# Shaping a minibinder against a Pseudomonas Tsi6 domain

The target is a Tsi6 domain-containing protein from Pseudomonas. Its binding site consists of two helical stretches and the loop between them.

Target sequence: MLSDSLRNVNQQIEKTIAAIRDKCIASDEVVVADYLKRYEASLALIGTGSKQKLEASLKGLLNCTRGYLETTSHYDQKFLGEMCETERLIKQLLKDKLL

Starting binder, 94 residues: MSAVERAVEEIRRLVRRKGPKKLELLRAVVEADSREEAEARIRAIAEKSPVKNGPPLIEIIVDDLIDVFLRLARENGFTEEEVREAVRILAAEQ

This is the structural model for those sequences.
């Protein structure tokens, strides 16, 4: 029983996971594998009934794009665009207190 | 060694760590007169890429580069003009 906002975040997280998996196939970067694990953990928490655990997990995704870009200038990668959109939706969800 | 020469060396070190595209992006930000102009310049660079980049990603790139610019000034005491001149020198070296 998900709100429209949380359902949108769920769908975007799934899309982002697919893009991160494609990146993992193309490269062997530990940080990218870590992003995948964080995203999968957040997805698993959606719909479990623990809003506190979910909120903490989603907040843990908010700095992934910025953190990657601090280590490299290769901004033109699909997984970064997807992570950025996920982070935008999470920020909006939290700002509107819709969790 | 002059302040500009020290800034050149520091930025060269940063480019070696972070990749060659960082210089082009940093130049766009330090030469801009406003955040809006910096975003427009970064967007123009990004439009040359086959991967589509939306406004939220452009904002994150600009945030990162502004922090790089501020760290150069704060950590080493460079002025904005010294950083701009150093970036200009490095861009000319190609």
């Amino acid at each position: 029983m998900l709100s429209d906002s949380l359902r949108n975040v769920n769908q975007q997280i799934e899309k982002t996971i697919a893009a991160i998996r494609d990146k993992c196939i193309a490269s062997d970067e530990v940080v990218v594998a870590d992003y995948l694990k964080r995203y999968e953990a957040s997805l698993a928490l959606i719909g479990t009934g623990s809003k506190q655990k979910l909120e903490a997990s989603l907040k843990g995704l908010l700095n992934c794009t910025r953190g990657y870009l601090e280590t490299t200038s290769h901004y033109d990668q699909k997984f970064l665009g997807e992570m950025c959109e996920t982070e935008r939706l999470i920020k909006q969800l939290l700002k509107d207190k819709l969790l | 060694m002059s302040a500009v020469e020290r800034a050149v060396e520091e930025i060269r070190r940063l480019v070696r760590r972070k990749g060659p595209k960082k210089l082009e992006l940093l130049r766009a930000v330090v030469e801009a007169d406003s955040r809006e102009e910096a975003e427009a310049r970064i967007r123009a660079i990004a439009e040359k890429s086959p991967v589509k980049n939306g406004p939220p990603l452009i904002e994150i790139i600009v945030d990162d580069l502004i922090d790089v610019f501020l760290r150069l000034a704060r950590e080493n005491g460079f002025t904005e003009e010294e950083v701009r001149e150093a970036v200009r020198i490095l861009a000319a070296e190609q």

The target's loop runs from T72 to Q77 and includes the aromatic Y75 and acidic D76. Target T65, R66, L69, E70 and T71 precede it, and K78, C84, E85 and R88 follow. All structures and binding effects here are computed, not measured. Each mutant is made from the parent, the best design so far, and its mutations are kept only where stated.

## The target's loop and its edges

Binder R17, in helix 1, has no steady target contact, while K22, in helix 2, hydrogen-bonds to target L69's backbone and rests against S73. Do R17->M and K22->V together push predicted affinity up or down?

Down. M17 grazes target T71, and V22 loses the L69 bond while its backbone bonds to S73. Binder K21 and A46 stop packing against target Y75, which may explain the loss, though neither mutation can be blamed alone.

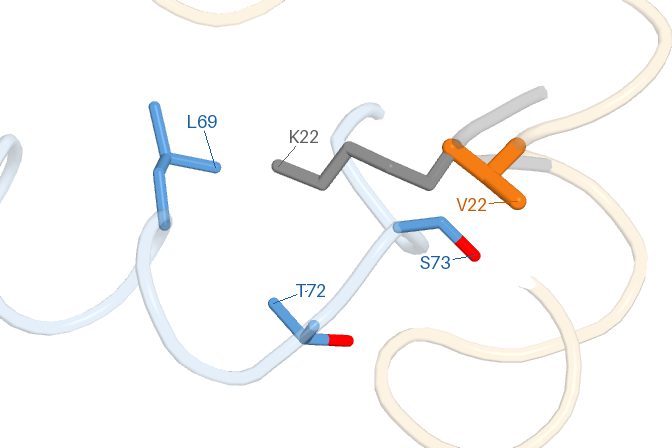
K22->V beside target L69, T72 and S73, with the old side chain gray, the new one orange and target residues blue. Each close-up shows one of several predicted models, with close polar atoms joined by dashes; the text counts only contacts that most of the models share.

Binder G19 sits in a loop, just brushing target S73. Should G19->N be considered a predicted downgrade from the parent?

Yes, a large one, with no reliable bound structure. The turn may need a backbone shape that glycine adopts most easily.

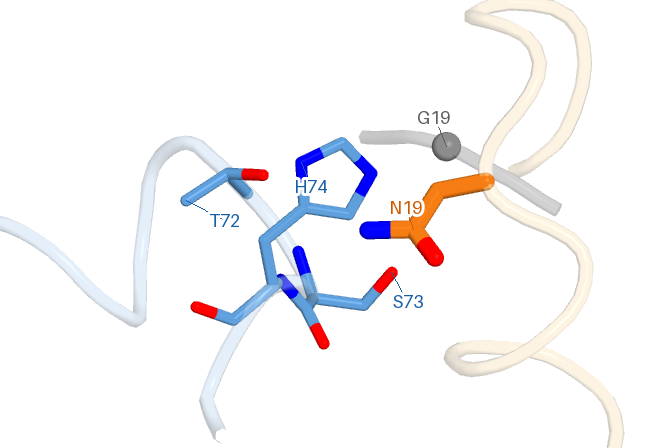
G19->N laid onto the parent's pose, with target T72, S73 and H74.

In another binder loop, N53 lightly touches target Y75 and D76. Is N53->Y a gain, a loss or neutral for modelled binding?

A loss. The binder's placement becomes uncertain, so contacts cannot supply a reason.

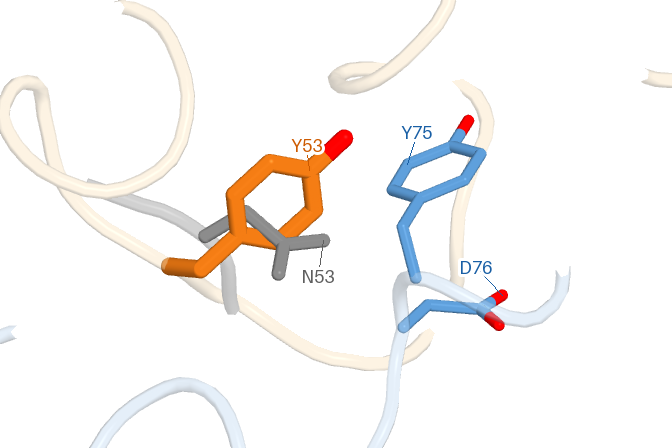
N53->Y with target Y75 and D76.

Binder A46, in helix 3, lies against target Y75. Would the A46->L mutant be expected to lose grip?

Yes, its predicted grip loosens, and no dependable pose emerges. There may be too little room for leucine beside the ring.

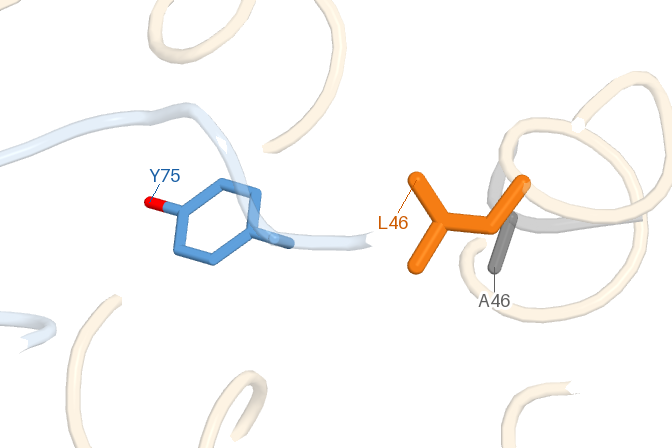
A46->L with target Y75.

Binder loop residue V51 contacts target D76 and Q77, while D64, in helix 4, forms a salt bridge with target R66 near the like-charged E70. Which way do V51->W and D64->E move predicted affinity?

Neither way, it seems. W51 keeps both contacts and reaches target K78. E64 lies against target R66, L69 and E70 without the salt bridge or the close like charge, so gains and losses may cancel.

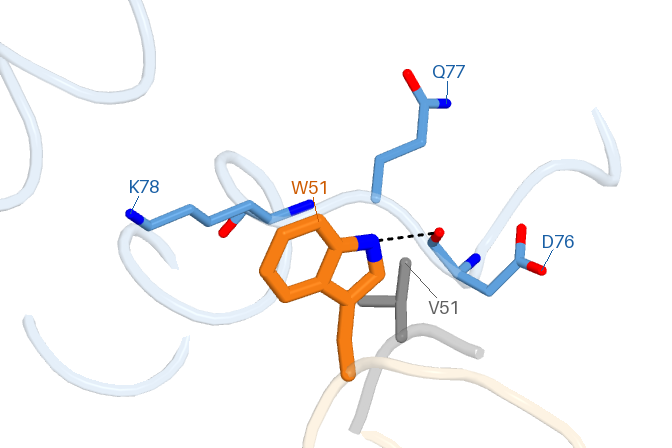
V51->W with target D76, Q77 and K78.

Binder L25, in helix 2, leans on target Y75. Is L25->I a computed downgrade?

Yes, a steep one, leaving no trustworthy pose. Isoleucine matches leucine in size but branches nearer the backbone, suggesting a problem of shape.

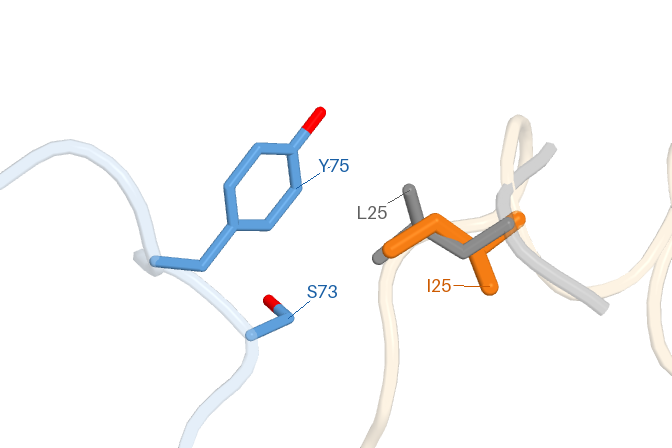
L25->I with target S73 and Y75.

Binder N53 still skims target Y75 and D76. Does N53->K count as a gain, a loss or neutral for predicted binding?

A loss, with the binding position unresolved. A positive charge near target D76 is apparently not enough to help.

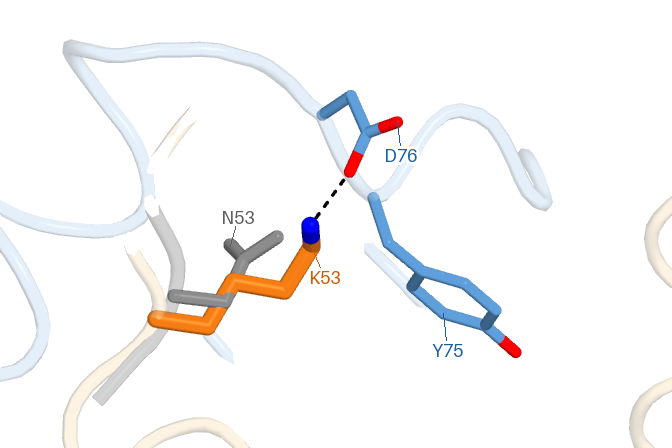
N53->K with target Y75 and D76.

Binder K22 bonds to target L69's backbone and touches S73. Would K22->A loosen the modelled grip?

No, the modelled grip tightens, and this mutant becomes the parent. A22's backbone bonds to target S73. Binder K18 takes over the L69 bond and meets target T72, while binder K21 gains a salt bridge to target D76. Alanine may let its neighbors settle better, since the earlier valine mutant makes similar bonds but lacks that bridge.

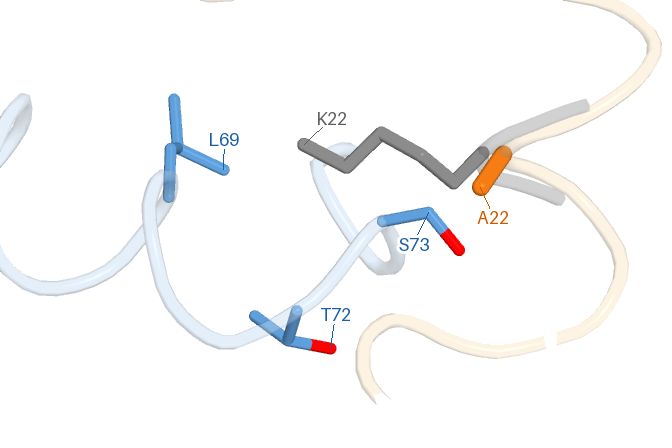
K22->A with target L69, T72 and S73.

## Helix 4 and the binder's loops

In binder helix 4, P56 rests on target R88, and D64 pairs with target R66 close to E70. Do P56->D and D64->Q send predicted affinity up or down?

Up, and both are carried forward. D56 only grazes target C84 and R88. Q64 touches target L69 and hydrogen-bonds to E70 and R66's backbone, although binder positions 64 and 67 lose their bridges to R66. Relieved repulsion could contribute, as could replacing a helical proline.

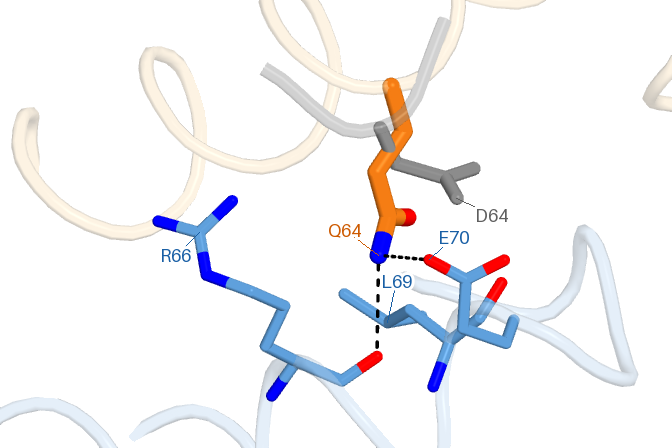
D64->Q with target R66, L69 and E70.

Binder loop residue P20 brushes target S73, and N53 skims target Y75, D76, Q77 and G81. Is P20->Y with N53->Y a predicted step down?

Yes. Y20 lies along target S73 through D76, hydrogen-bonding to both ends, and Y53 meets target Y75. However, binder K21 loses its bridge to target D76, and binder Q64 its bond to target E70. The added packing may displace more useful interactions.

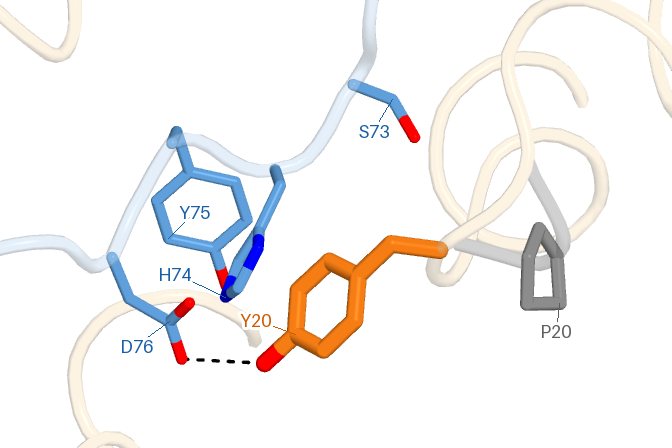
P20->Y with target S73, H74, Y75 and D76.

Binder V51 sits against target D76 and Q77. Is V51->L a gain, a loss or neutral for computed binding?

A large loss, with no convincing pose. Size alone is an unlikely cause, because tryptophan is tolerated here alongside D64->E.

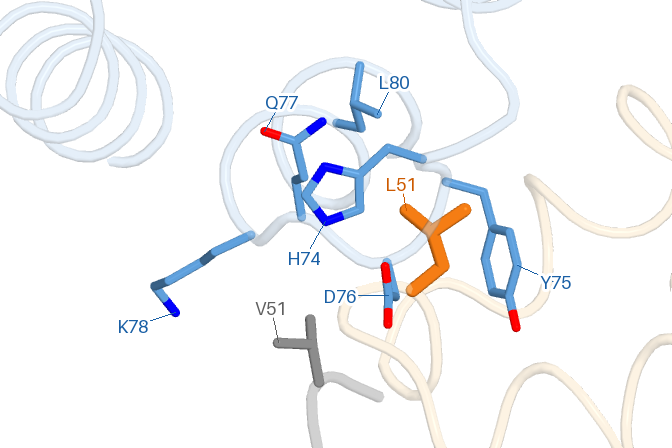
V51->L laid onto the parent's pose, with target H74 through K78 and L80.

Binder G19 and N53 make only glancing contacts, around target S73 and D76 respectively. Would G19->T with N53->E be expected to weaken the grip?

Yes, the predicted grip weakens greatly, and the binder cannot be placed reliably. Losing glycine's flexibility or adding an acid near target D76 could each be responsible.

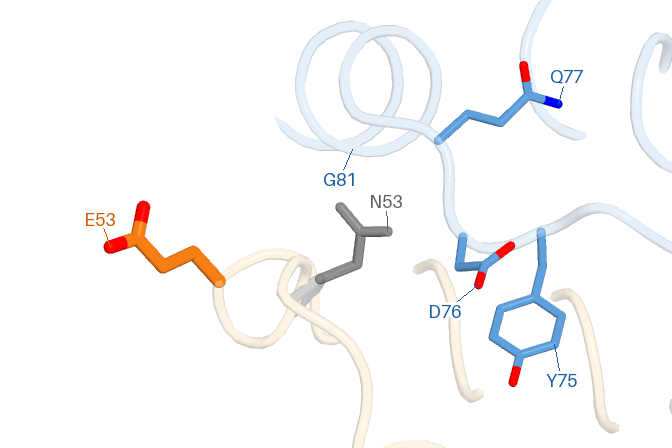
N53->E laid onto the parent's pose, with target Y75, D76, Q77 and G81.

Binder L57, in helix 4, lightly touches target T65, L69, Y75 and C84, while G19 borders target S73. Where do G19->Y and L57->D take predicted affinity?

Far down, leaving the pose in doubt. A charge in these largely nonpolar surroundings is probably costly, but the glycine mutation might suffice alone.

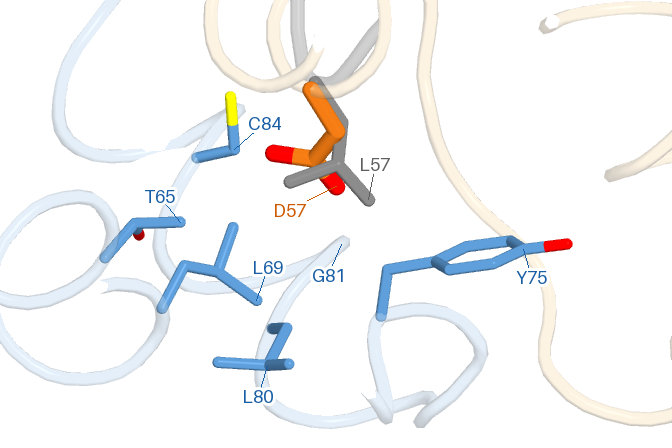
L57->D laid onto the parent's pose, with target T65, L69, Y75, L80, G81 and C84.

Binder D63, in helix 4, just reaches target R66. Is D63->I a downgrade in modelled binding?

Yes, a severe one. I63 has no lasting target contact, and binder Q64 loses its bond to target E70. These small changes hardly explain the drop, though negative charge near R66 may matter.

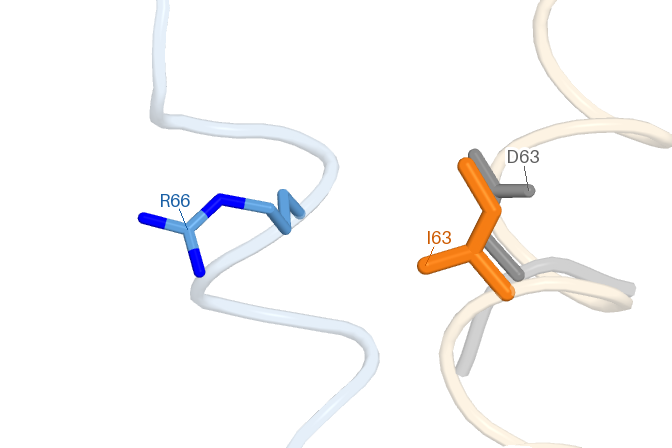
D63->I with target R66.

## Around target Y75

Binder L25 contacts target Y75, while I42, in helix 3, has no steady target contact. Is L25->A with I42->F a predicted gain, a loss or neutral?

Neutral. Both A25 and F42 touch target Y75, while binder A46 loses that contact and others shift nearby. Phenylalanine plausibly fills the space leucine vacates.

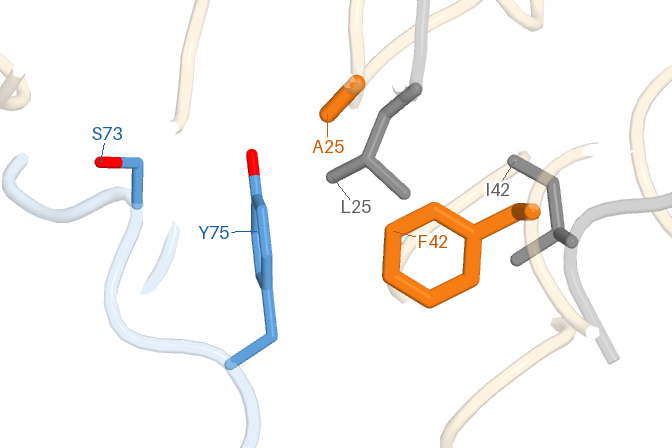
L25->A and I42->F with target S73 and Y75.

Binder K21, in helix 2, touches target S73 and H74 and bridges to D76, while binder A46 meets target Y75. Would K21->D with A46->T cost predicted grip?

Yes. Both new residues contact target Y75, and D21 still touches S73, but the bridge disappears, as does binder Q64's bond to target E70. Charge reversal is a likely cause, although threonine may also crowd the ring.

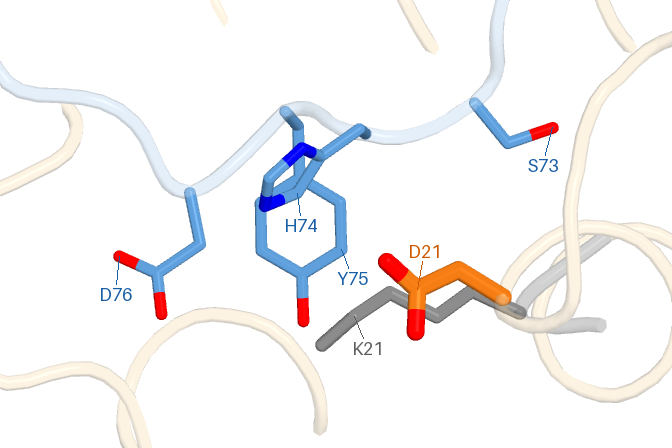
K21->D with target S73, H74, Y75 and D76.

## Around target R66 and E70

In binder helix 1, R13 makes no steady target contact, while K18 bonds to the backbones of target L69, E70 and S73 and rests on T72. Do R13->E and K18->R raise or lower predicted affinity?

They raise it, and both join the parent. R18 keeps those contacts and adds hydrogen bonds to target T72 and S73, although binder A22 and Q64 lose their bonds to S73 and E70. E13 stays off the interface. Arginine's broad hydrogen-bonding group probably suits the carbonyls at this helix end, but neither mutation is tested alone.

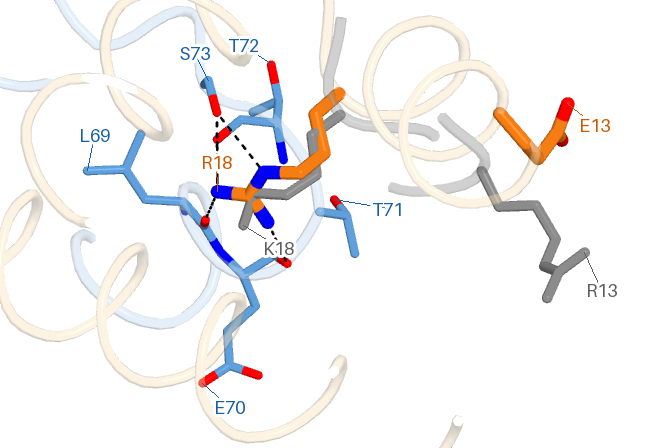
K18->R and R13->E with target L69 through S73.

Binder Q64 now bonds to target R66's backbone and lies against L69 and E70. Is Q64->D a predicted downgrade?

No, an upgrade, and it is kept. D64 regains its salt bridge to target R66, and binder D56 gains one to target R88. These apparently outweigh the nearby target acids E70 and E85, the loss of some binder R18 bonds, and the loss of a bridge between binder D63 and R66. The earlier paired gain may therefore owe more to P56->D.

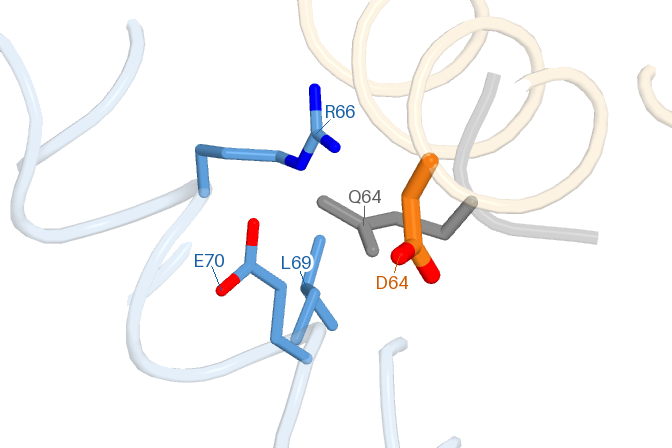
Q64->D with target R66, L69 and E70.

## The whole interface

The best design carries R13->E, K18->R, K22->A and P56->D, and is predicted to bind far better than the start.

Final sequence: MSAVERAVEEIRELVRRRGPKALELLRAVVEADSREEAEARIRAIAEKSPVKNGPDLIEIIVDDLIDVFLRLARENGFTEEEVREAVRILAAEQ

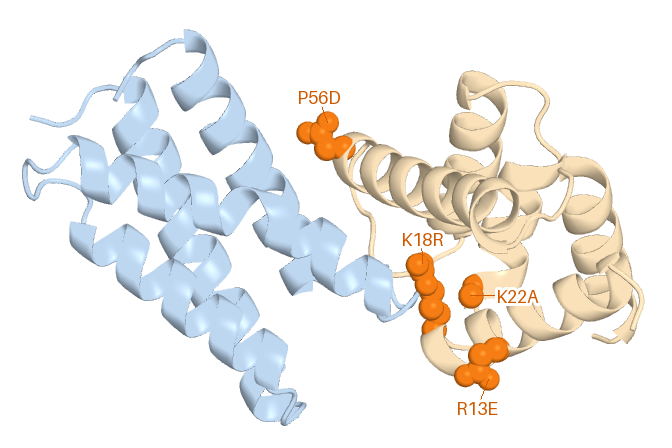
The final complex, with the target pale blue, the binder pale orange and side chains that differ from the start as orange spheres.

The predictions favor a binder that meets the target's loop with polar groups: arginine at 18 bonding to exposed backbone, lysine at 21 and serine at 49 engaging target D76, and a small alanine at 22. Binder L25, A46 and I61 give target Y75 a fitted nonpolar seat, with V51, L57 and I60 packing nearby. Along helix 4, aspartates at 56, 64 and 67 pair with target R88 and R66, and aspartate at 63 is worth keeping.

The predictions disfavor replacing binder G19 or N53, enlarging A46, and even the conservative-looking L25->I and V51->L. Acids at 21 and 57 also look risky, though each appears only alongside another mutation. Extra contacts alone are a poor guide, as this target seems to reward close fit and matched charge.